The target was a lipoprotein from Streptomyces, possibly a single domain of it.

Target sequence: MTFPAFRTYVTSLLTAGSLTAAAVSLTGCGLLGPSYDVKLEVAGPGSADIVYSFSGDNSGKTAVGQKLPWTKAQNVGFGFNEVSVNHPEPGTTCRIYVDDKLKDEQTKPDAKGYLSCYASLKR

Starting antibody Fv, with VH and VL each numbered sequentially: VH: EVQLVESGGGLVQPGGSLRLSCAASGFTISDYAMHWVRQAPGKGLEWVAYINTDIDFTYYADSVKGRFTISADTSKNTAYLQMNSLRAEDTAVYYCARQPGPYSPIIVFFDYWGQGTLVTVSS VL: DIQMTQSPSSLSASVGDRVTITCRASQSIIFGLAWYQQKPGKAPKLLIYSASTLESGVPSRFSGSRSGTDFTLTISSLQPEDFATYYCQQSNGLSGVTFGQGTKVEIK

A model of the two together, with the target as the first chain:
Amino acid sequence: MTFPAFRTYVTSLLTAGSLTAAAVSLTGCGLLGPSYDVKLEVAGPGSADIVYSFSGDNSGKTAVGQKLPWTKAQNVGFGFNEVSVNHPEPGTTCRIYVDDKLKDEQTKPDAKGYLSCYASLKR
Amino acid sequence: EVQLVESGGGLVQPGGSLRLSCAASGFTISDYAMHWVRQAPGKGLEWVAYINTDIDFTYYADSVKGRFTISADTSKNTAYLQMNSLRAEDTAVYYCARQPGPYSPIIVFFDYWGQGTLVTVSS
Amino acid sequence: DIQMTQSPSSLSASVGDRVTITCRASQSIIFGLAWYQQKPGKAPKLLIYSASTLESGVPSRFSGSRSGTDFTLTISSLQPEDFATYYCQQSNGLSGVTFGQGTKVEIK
């Protein structure tokens, strides 16, 4: 029995930039669930080693020695989305966008030297 | 000073239940991810469970999934492990451990550990 | 799941010796490798995180390195207080967290 709250996640509130109404595309094989366009960004000088994951990933992925700015985008369902850099050069920033809306931005590494952004997409 | 103090261990029959507590001081647990790690007598370390109260997320080792529940009461600065349907193989010293921020499950290491509390599951 | 193969399982060494402990991961990891020291009856203590970053307050005789999927903990000049069991630990996303089997270091 399907739950009537099957999420067709269309538009969310945008506080900065243009509202992109009705631009959400559904690319399923006939089963619709919530889908999100997630974009991970790392910006700043030089290069970085980047660890990241999208909703539905079973393990972290690595992108070694990446020239900045770096982006990766994927259409995903519920779950964690993350991007991290260890001991970034000064001026390095991470960002996560969900359906073109900024969900997280960090410019300051933590006490262990990690610069990390994440967005949890819940049911 | 950062401290973690476990309590609630003891002797219990197979099929029984125990609730472990991890009282934290020197930091606010809602700013960190908290874990339980166990060590059977004479054996190595086995990760058990993860909680991040900031994003309301928990995760479990397969060996305990469905039987154990990690939780936290941020007003008491305390994490808990509810252990149900206990088995002989759950006999171990149980440690609580702090993961420094960021709170993601893909960058996990433990900078502070409690002293441990012994759980013995025996007829 | 990532398996960690730690070697040797035990070793004996004299004060002043250079000691090397190895962990091999079954898959590539870059951020999620840590080393711990555990003395009898005590909780583990973090020595190294991110494969090679020394935790604050840990003596500089401890170091870590990575070559591909091989990770090494080195004690450059063994001291009497270094008698302990050492564990490597990895994480790799939702695969969870795994530890090596441990290496017991005994003083001759």

All structures and binding effects described here were predicted by computation, and none was measured.

The first variant carried VH Ile55Met in CDR-H2, where isoleucine lay against target Phe80 and Tyr118 and made a backbone hydrogen bond to Lys122. Predicted binding was essentially unchanged, and the starting design remained the incumbent, the best design so far. Methionine kept both aromatic contacts and reached target Ser120, but the bond to Lys122 was lost, as was one from VL Asn92 to target Gly60. These changes may have offset each other.

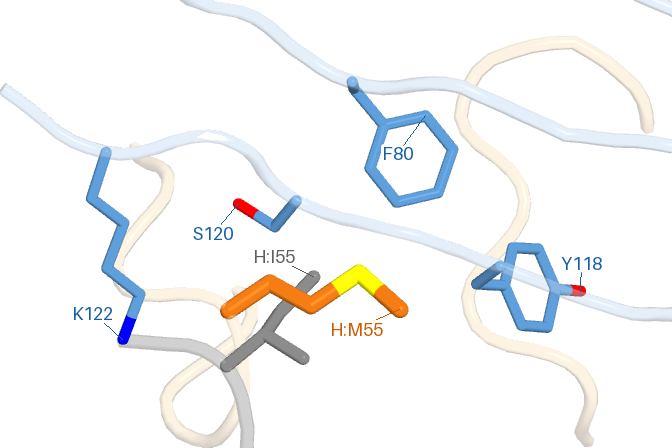
VH Ile55Met beside target Phe80, Tyr118, Ser120 and Lys122, with the old side chain gray, the new one orange and target residues blue. Throughout, dashed lines are the polar contacts of just the one model drawn; the description keeps to bonds found in a majority of the models.

VH Gly101Leu replaced a CDR-H3 glycine that only grazed target Asp110. The variant came out ahead in the prediction and became the incumbent. Leucine rested on target Lys112 and Tyr114. Elsewhere, VH Ser104 took over the contact with target Tyr118 from VH Ile55, and VH Ile106 reached target Ser53. The new side chain probably filled unused space against the aromatic ring and the lysine's hydrocarbon stem.

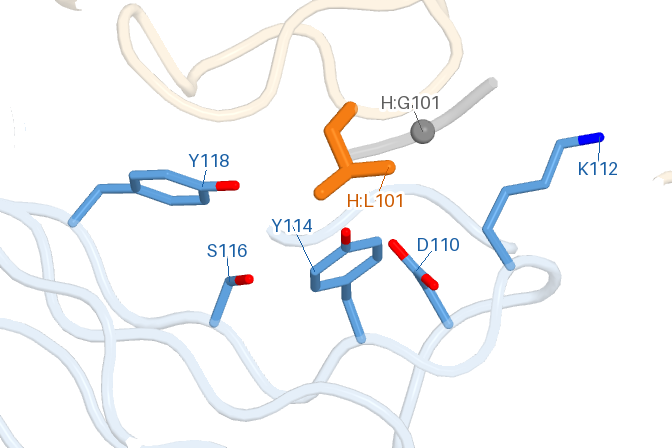
VH Gly101Leu with target Asp110, Lys112, Tyr114, Ser116 and Tyr118.

VH Ser30Pro altered a CDR-H1 residue with no lasting target contact. Predicted binding stayed about level, and the replacement was not kept. Proline also made no steady contact, which likely explained the indifference.

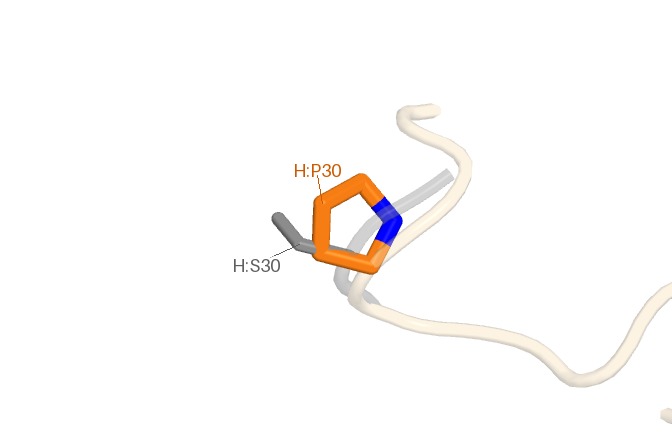
VH Ser30Pro, with no target residue near enough to be drawn.

In CDR-H3, VH Asp111Ile replaced an aspartate that lay against target Lys112 and formed a salt bridge with it. The result was a predicted loss. Isoleucine only brushed the lysine, VH Leu101 lost contact with it, and VH Ser104 left target Tyr118. A new salt bridge between VH Asp54 and target Lys122 apparently did not make up for the missing charge pair.

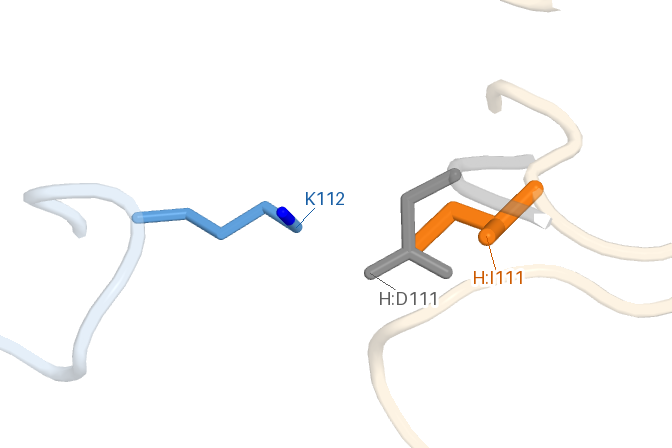
VH Asp111Ile beside target Lys112.

VL Tyr49Trp changed a framework tyrosine that touched target Lys112 and Tyr114 and hydrogen-bonded to the Lys112 backbone. Predicted binding was sharply reduced. The complex could not be modelled reliably, so the new contacts were unknown. Tryptophan may have been unable to reproduce the fit of the tyrosine ring and its hydroxyl.

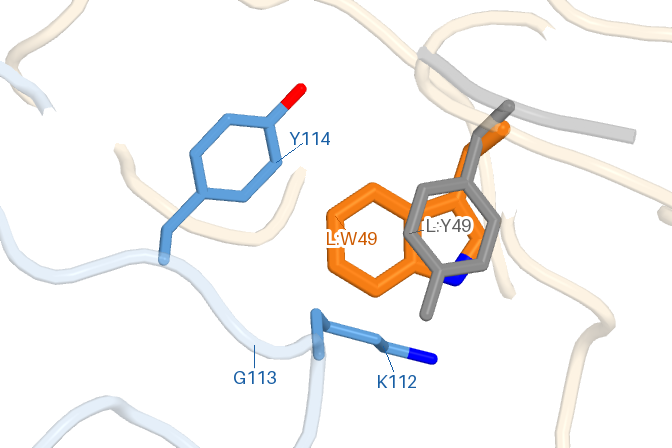
VL Tyr49Trp with target Lys112, Gly113 and Tyr114.

VL Asn92Ser shortened a CDR-L3 residue that contacted target Ser59 and hydrogen-bonded to the Gly60 backbone. The prediction showed no appreciable change, and the incumbent stood. Serine lost the hydrogen bond and scarcely reached Ser59, suggesting that these contacts contributed little.

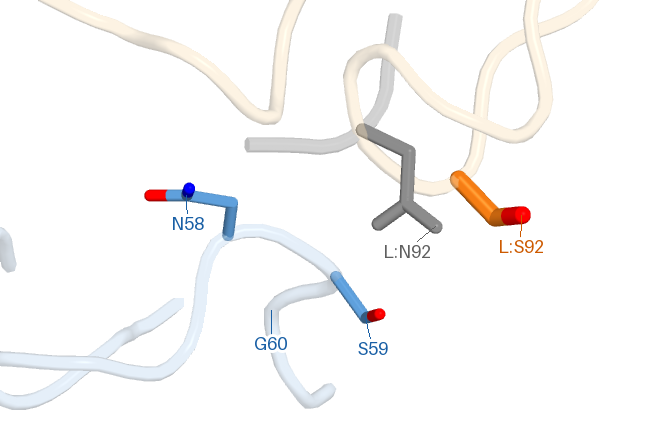
VL Asn92Ser with target Asn58, Ser59 and Gly60.

VL Tyr49Thr put a small polar residue in place of the tyrosine that engaged target Lys112 and Tyr114. This variant was predicted to bind much more weakly. Threonine still touched Lys112 but lost Tyr114 and the backbone hydrogen bond. VL Ser50 picked up a contact with Tyr114, while VH Leu101 came away from Lys112. Together with the tryptophan result, this implied that the site needed tyrosine's particular shape and reach, which neither another ring nor a shorter hydroxyl-bearing side chain supplied.

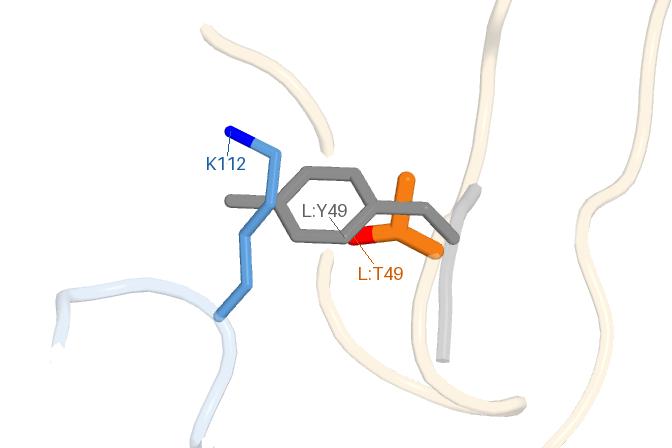
VL Tyr49Thr beside target Lys112, with the earlier binder superimposed on the new pose.

VH Asp54Trp replaced a CDR-H2 aspartate that had no persistent target contact in the incumbent. It came out behind in the prediction. Tryptophan found no steady partner either. Contacts of VH Leu101 with target Lys112 and of VL Ile30 with target Thr62 disappeared, while VL Leu94 gained a backbone hydrogen bond with target Asn58. No direct contact explained the loss.

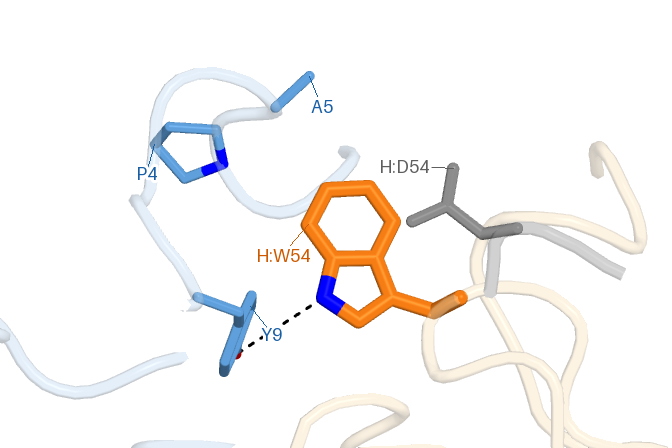
VH Asp54Trp with target Pro4, Ala5 and Tyr9, with the earlier binder superimposed on the new pose.

VL Glu55Gln exchanged a CDR-L2 glutamate, salt-bridged to target Lys112, for its amide. Predicted binding was reduced. Glutamine held the lysine through a hydrogen bond, and VH Pro105 lost its packing against target Phe80. Because the two side chains are nearly the same size, the missing negative charge was the likely cause.

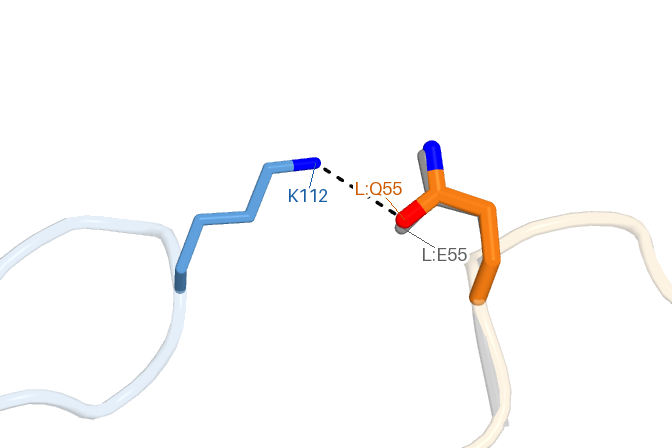
VL Glu55Gln beside target Lys112.

The next variant combined VH Ile55Met/VL Phe31Leu. In the incumbent, VH Ile55 had no stable target contact, whereas VL Phe31 in CDR-L1 lay against target Asp49, Val51 and Asn86. The pair gave a predicted gain, and both replacements were carried forward. Methionine contacted target Phe80. Leucine touched target Asp49 and Thr62 and made a backbone hydrogen bond to the latter, while VL Ile30 gained a contact with target Val51. The smaller leucine may have let its loop settle better on these strands. Ile55Met had been neutral in the starting design, but Phe31Leu was never tested alone, so the gain could not be firmly assigned to either.

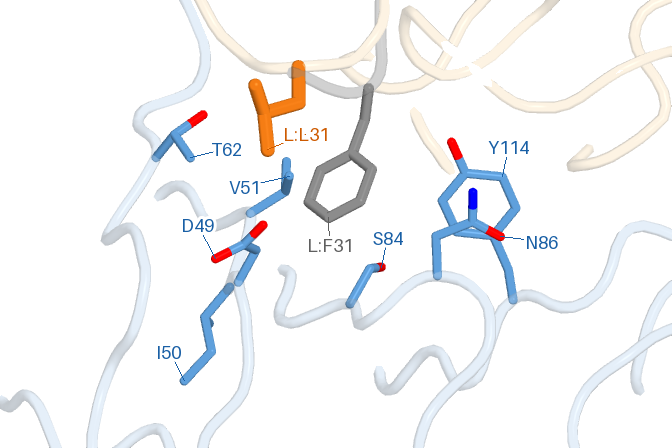
VL Phe31Leu with target residues including Asp49, Val51, Thr62 and Asn86.

VH Pro102Lys replaced a CDR-H3 proline that had no steady contact with the target at this stage. A large predicted loss followed. No reliable pose emerged, so contacts offered no explanation. Proline may have held the loop in shape, or an added positive charge may have been poorly tolerated in a loop that engaged target Lys112.

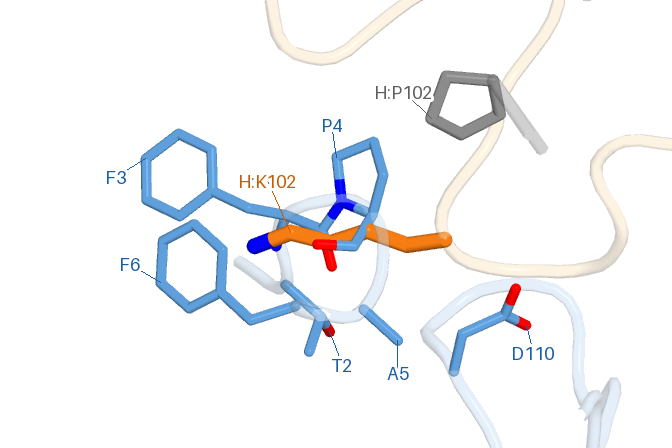
VH Pro102Lys with target Thr2 through Phe6 and Asp110.

VH Asp111Trp placed an aromatic side chain where aspartate had paired with target Lys112. The variant fell far behind in the prediction, and its position on the target was uncertain. As with isoleucine, removal of the charge was a plausible cause, perhaps compounded here by bulk.

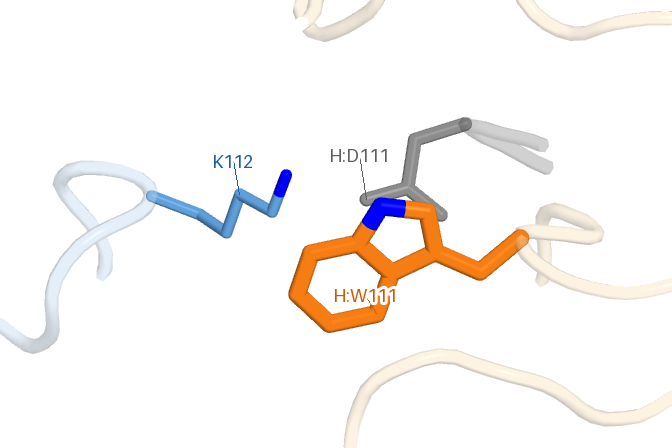
VH Asp111Trp beside target Lys112.

VH Pro105Ile changed a CDR-H3 proline that only skimmed target Phe80 and Glu82. Predicted binding was improved, making this variant the incumbent. Isoleucine packed against target Asn58 and Phe80. VL Leu31 took over the contact with target Val51 from VL Ile30, and VL Thr53 reached target His87. The longer hydrophobic side chain probably covered a part of the Phe80 ring that proline had left exposed.

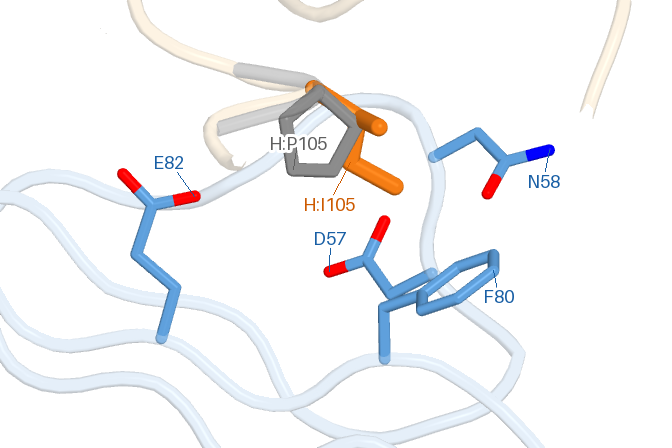
VH Pro105Ile with target Asp57, Asn58, Phe80 and Glu82.

VH Ile107Tyr enlarged a CDR-H3 residue that rested on target Tyr114. The predicted loss was large. Tyrosine kept that contact, reached target Val51 and hydrogen-bonded to Ser84, and VH Asp54 gained a backbone hydrogen bond to target Lys122. However, VH Ile105 left target Asn58, and VL Thr53 lost its hydrogen bond to target Asn86. Fitting the larger ring may have disturbed the rest of the interface by more than the added contacts repaid.

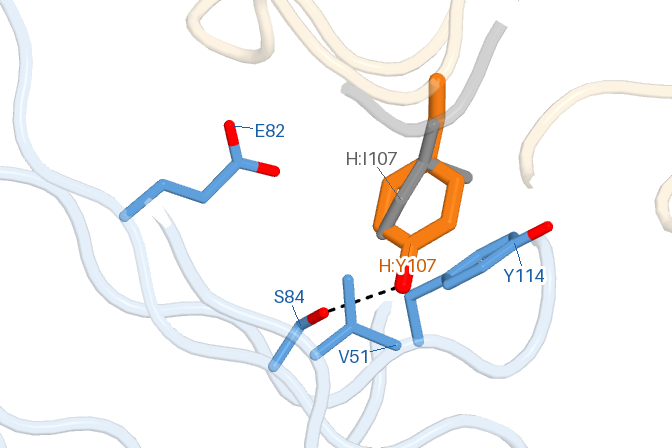
VH Ile107Tyr with target Val51, Glu82, Ser84 and Tyr114.

VH Ile107Ala trimmed the same isoleucine facing target Tyr114. This variant was predicted to bind more weakly than the incumbent. Alanine still touched Tyr114, but VH Ile105 again lost target Asn58. With both a larger and a smaller residue behind, isoleucine's intermediate size appeared to suit the site.

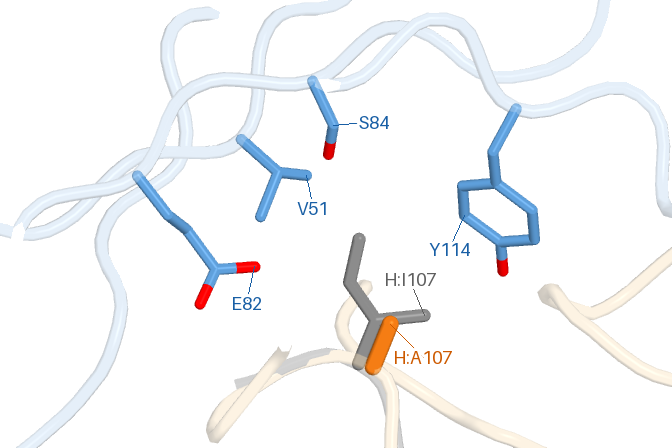
VH Ile107Ala with target Val51, Glu82, Ser84 and Tyr114.

The best design overall carried VH Ile55Met/Gly101Leu/Pro105Ile and VL Phe31Leu. It was predicted to bind much more tightly than the starting design, and its interface was modelled with confidence.

Final sequence: VH: EVQLVESGGGLVQPGGSLRLSCAASGFTISDYAMHWVRQAPGKGLEWVAYINTDMDFTYYADSVKGRFTISADTSKNTAYLQMNSLRAEDTAVYYCARQPLPYSIIIVFFDYWGQGTLVTVSS VL: DIQMTQSPSSLSASVGDRVTITCRASQSIILGLAWYQQKPGKAPKLLIYSASTLESGVPSRFSGSRSGTDFTLTISSLQPEDFATYYCQQSNGLSGVTFGQGTKVEIK

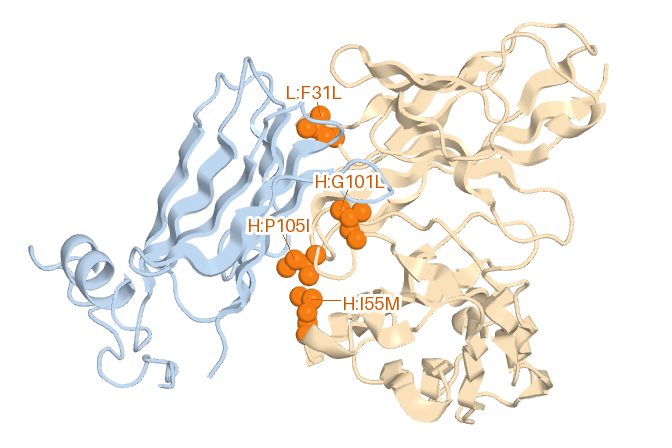
The final complex, with the target pale blue, the binder pale orange and side chains that differ from the start as orange spheres.

The predictions favored a binder that enclosed target Lys112 and Tyr114. That meant acidic side chains at VH 111 and VL 55 to pair with the lysine, tyrosine at VL 49 to reach its backbone, and hydrophobic cover from VH Pro100, Leu101, Ile107 and Phe109. A second patch, around target Phe80 and Tyr118, was met by VH Met55, Phe57, Tyr103 and Ile105, with VH Ser104 hydrogen-bonded to target Glu82. VH Ile106 and VL Leu31 covered the strand at target Val51, and VL Ser50 and Thr53 offered hydrogen bonds to target Asn86, although many of these positions were never varied.

The clearest predicted gains came from medium-sized aliphatic side chains at VH 101 and 105, where the original residues had hardly reached the target. The predictions disfavored removing either acidic partner of Lys112, replacing VL Tyr49, or making VH 107 much larger or smaller. They also disfavored tryptophan at VH 54 and lysine at VH 102, so a residue without steady target contacts was not necessarily free to change.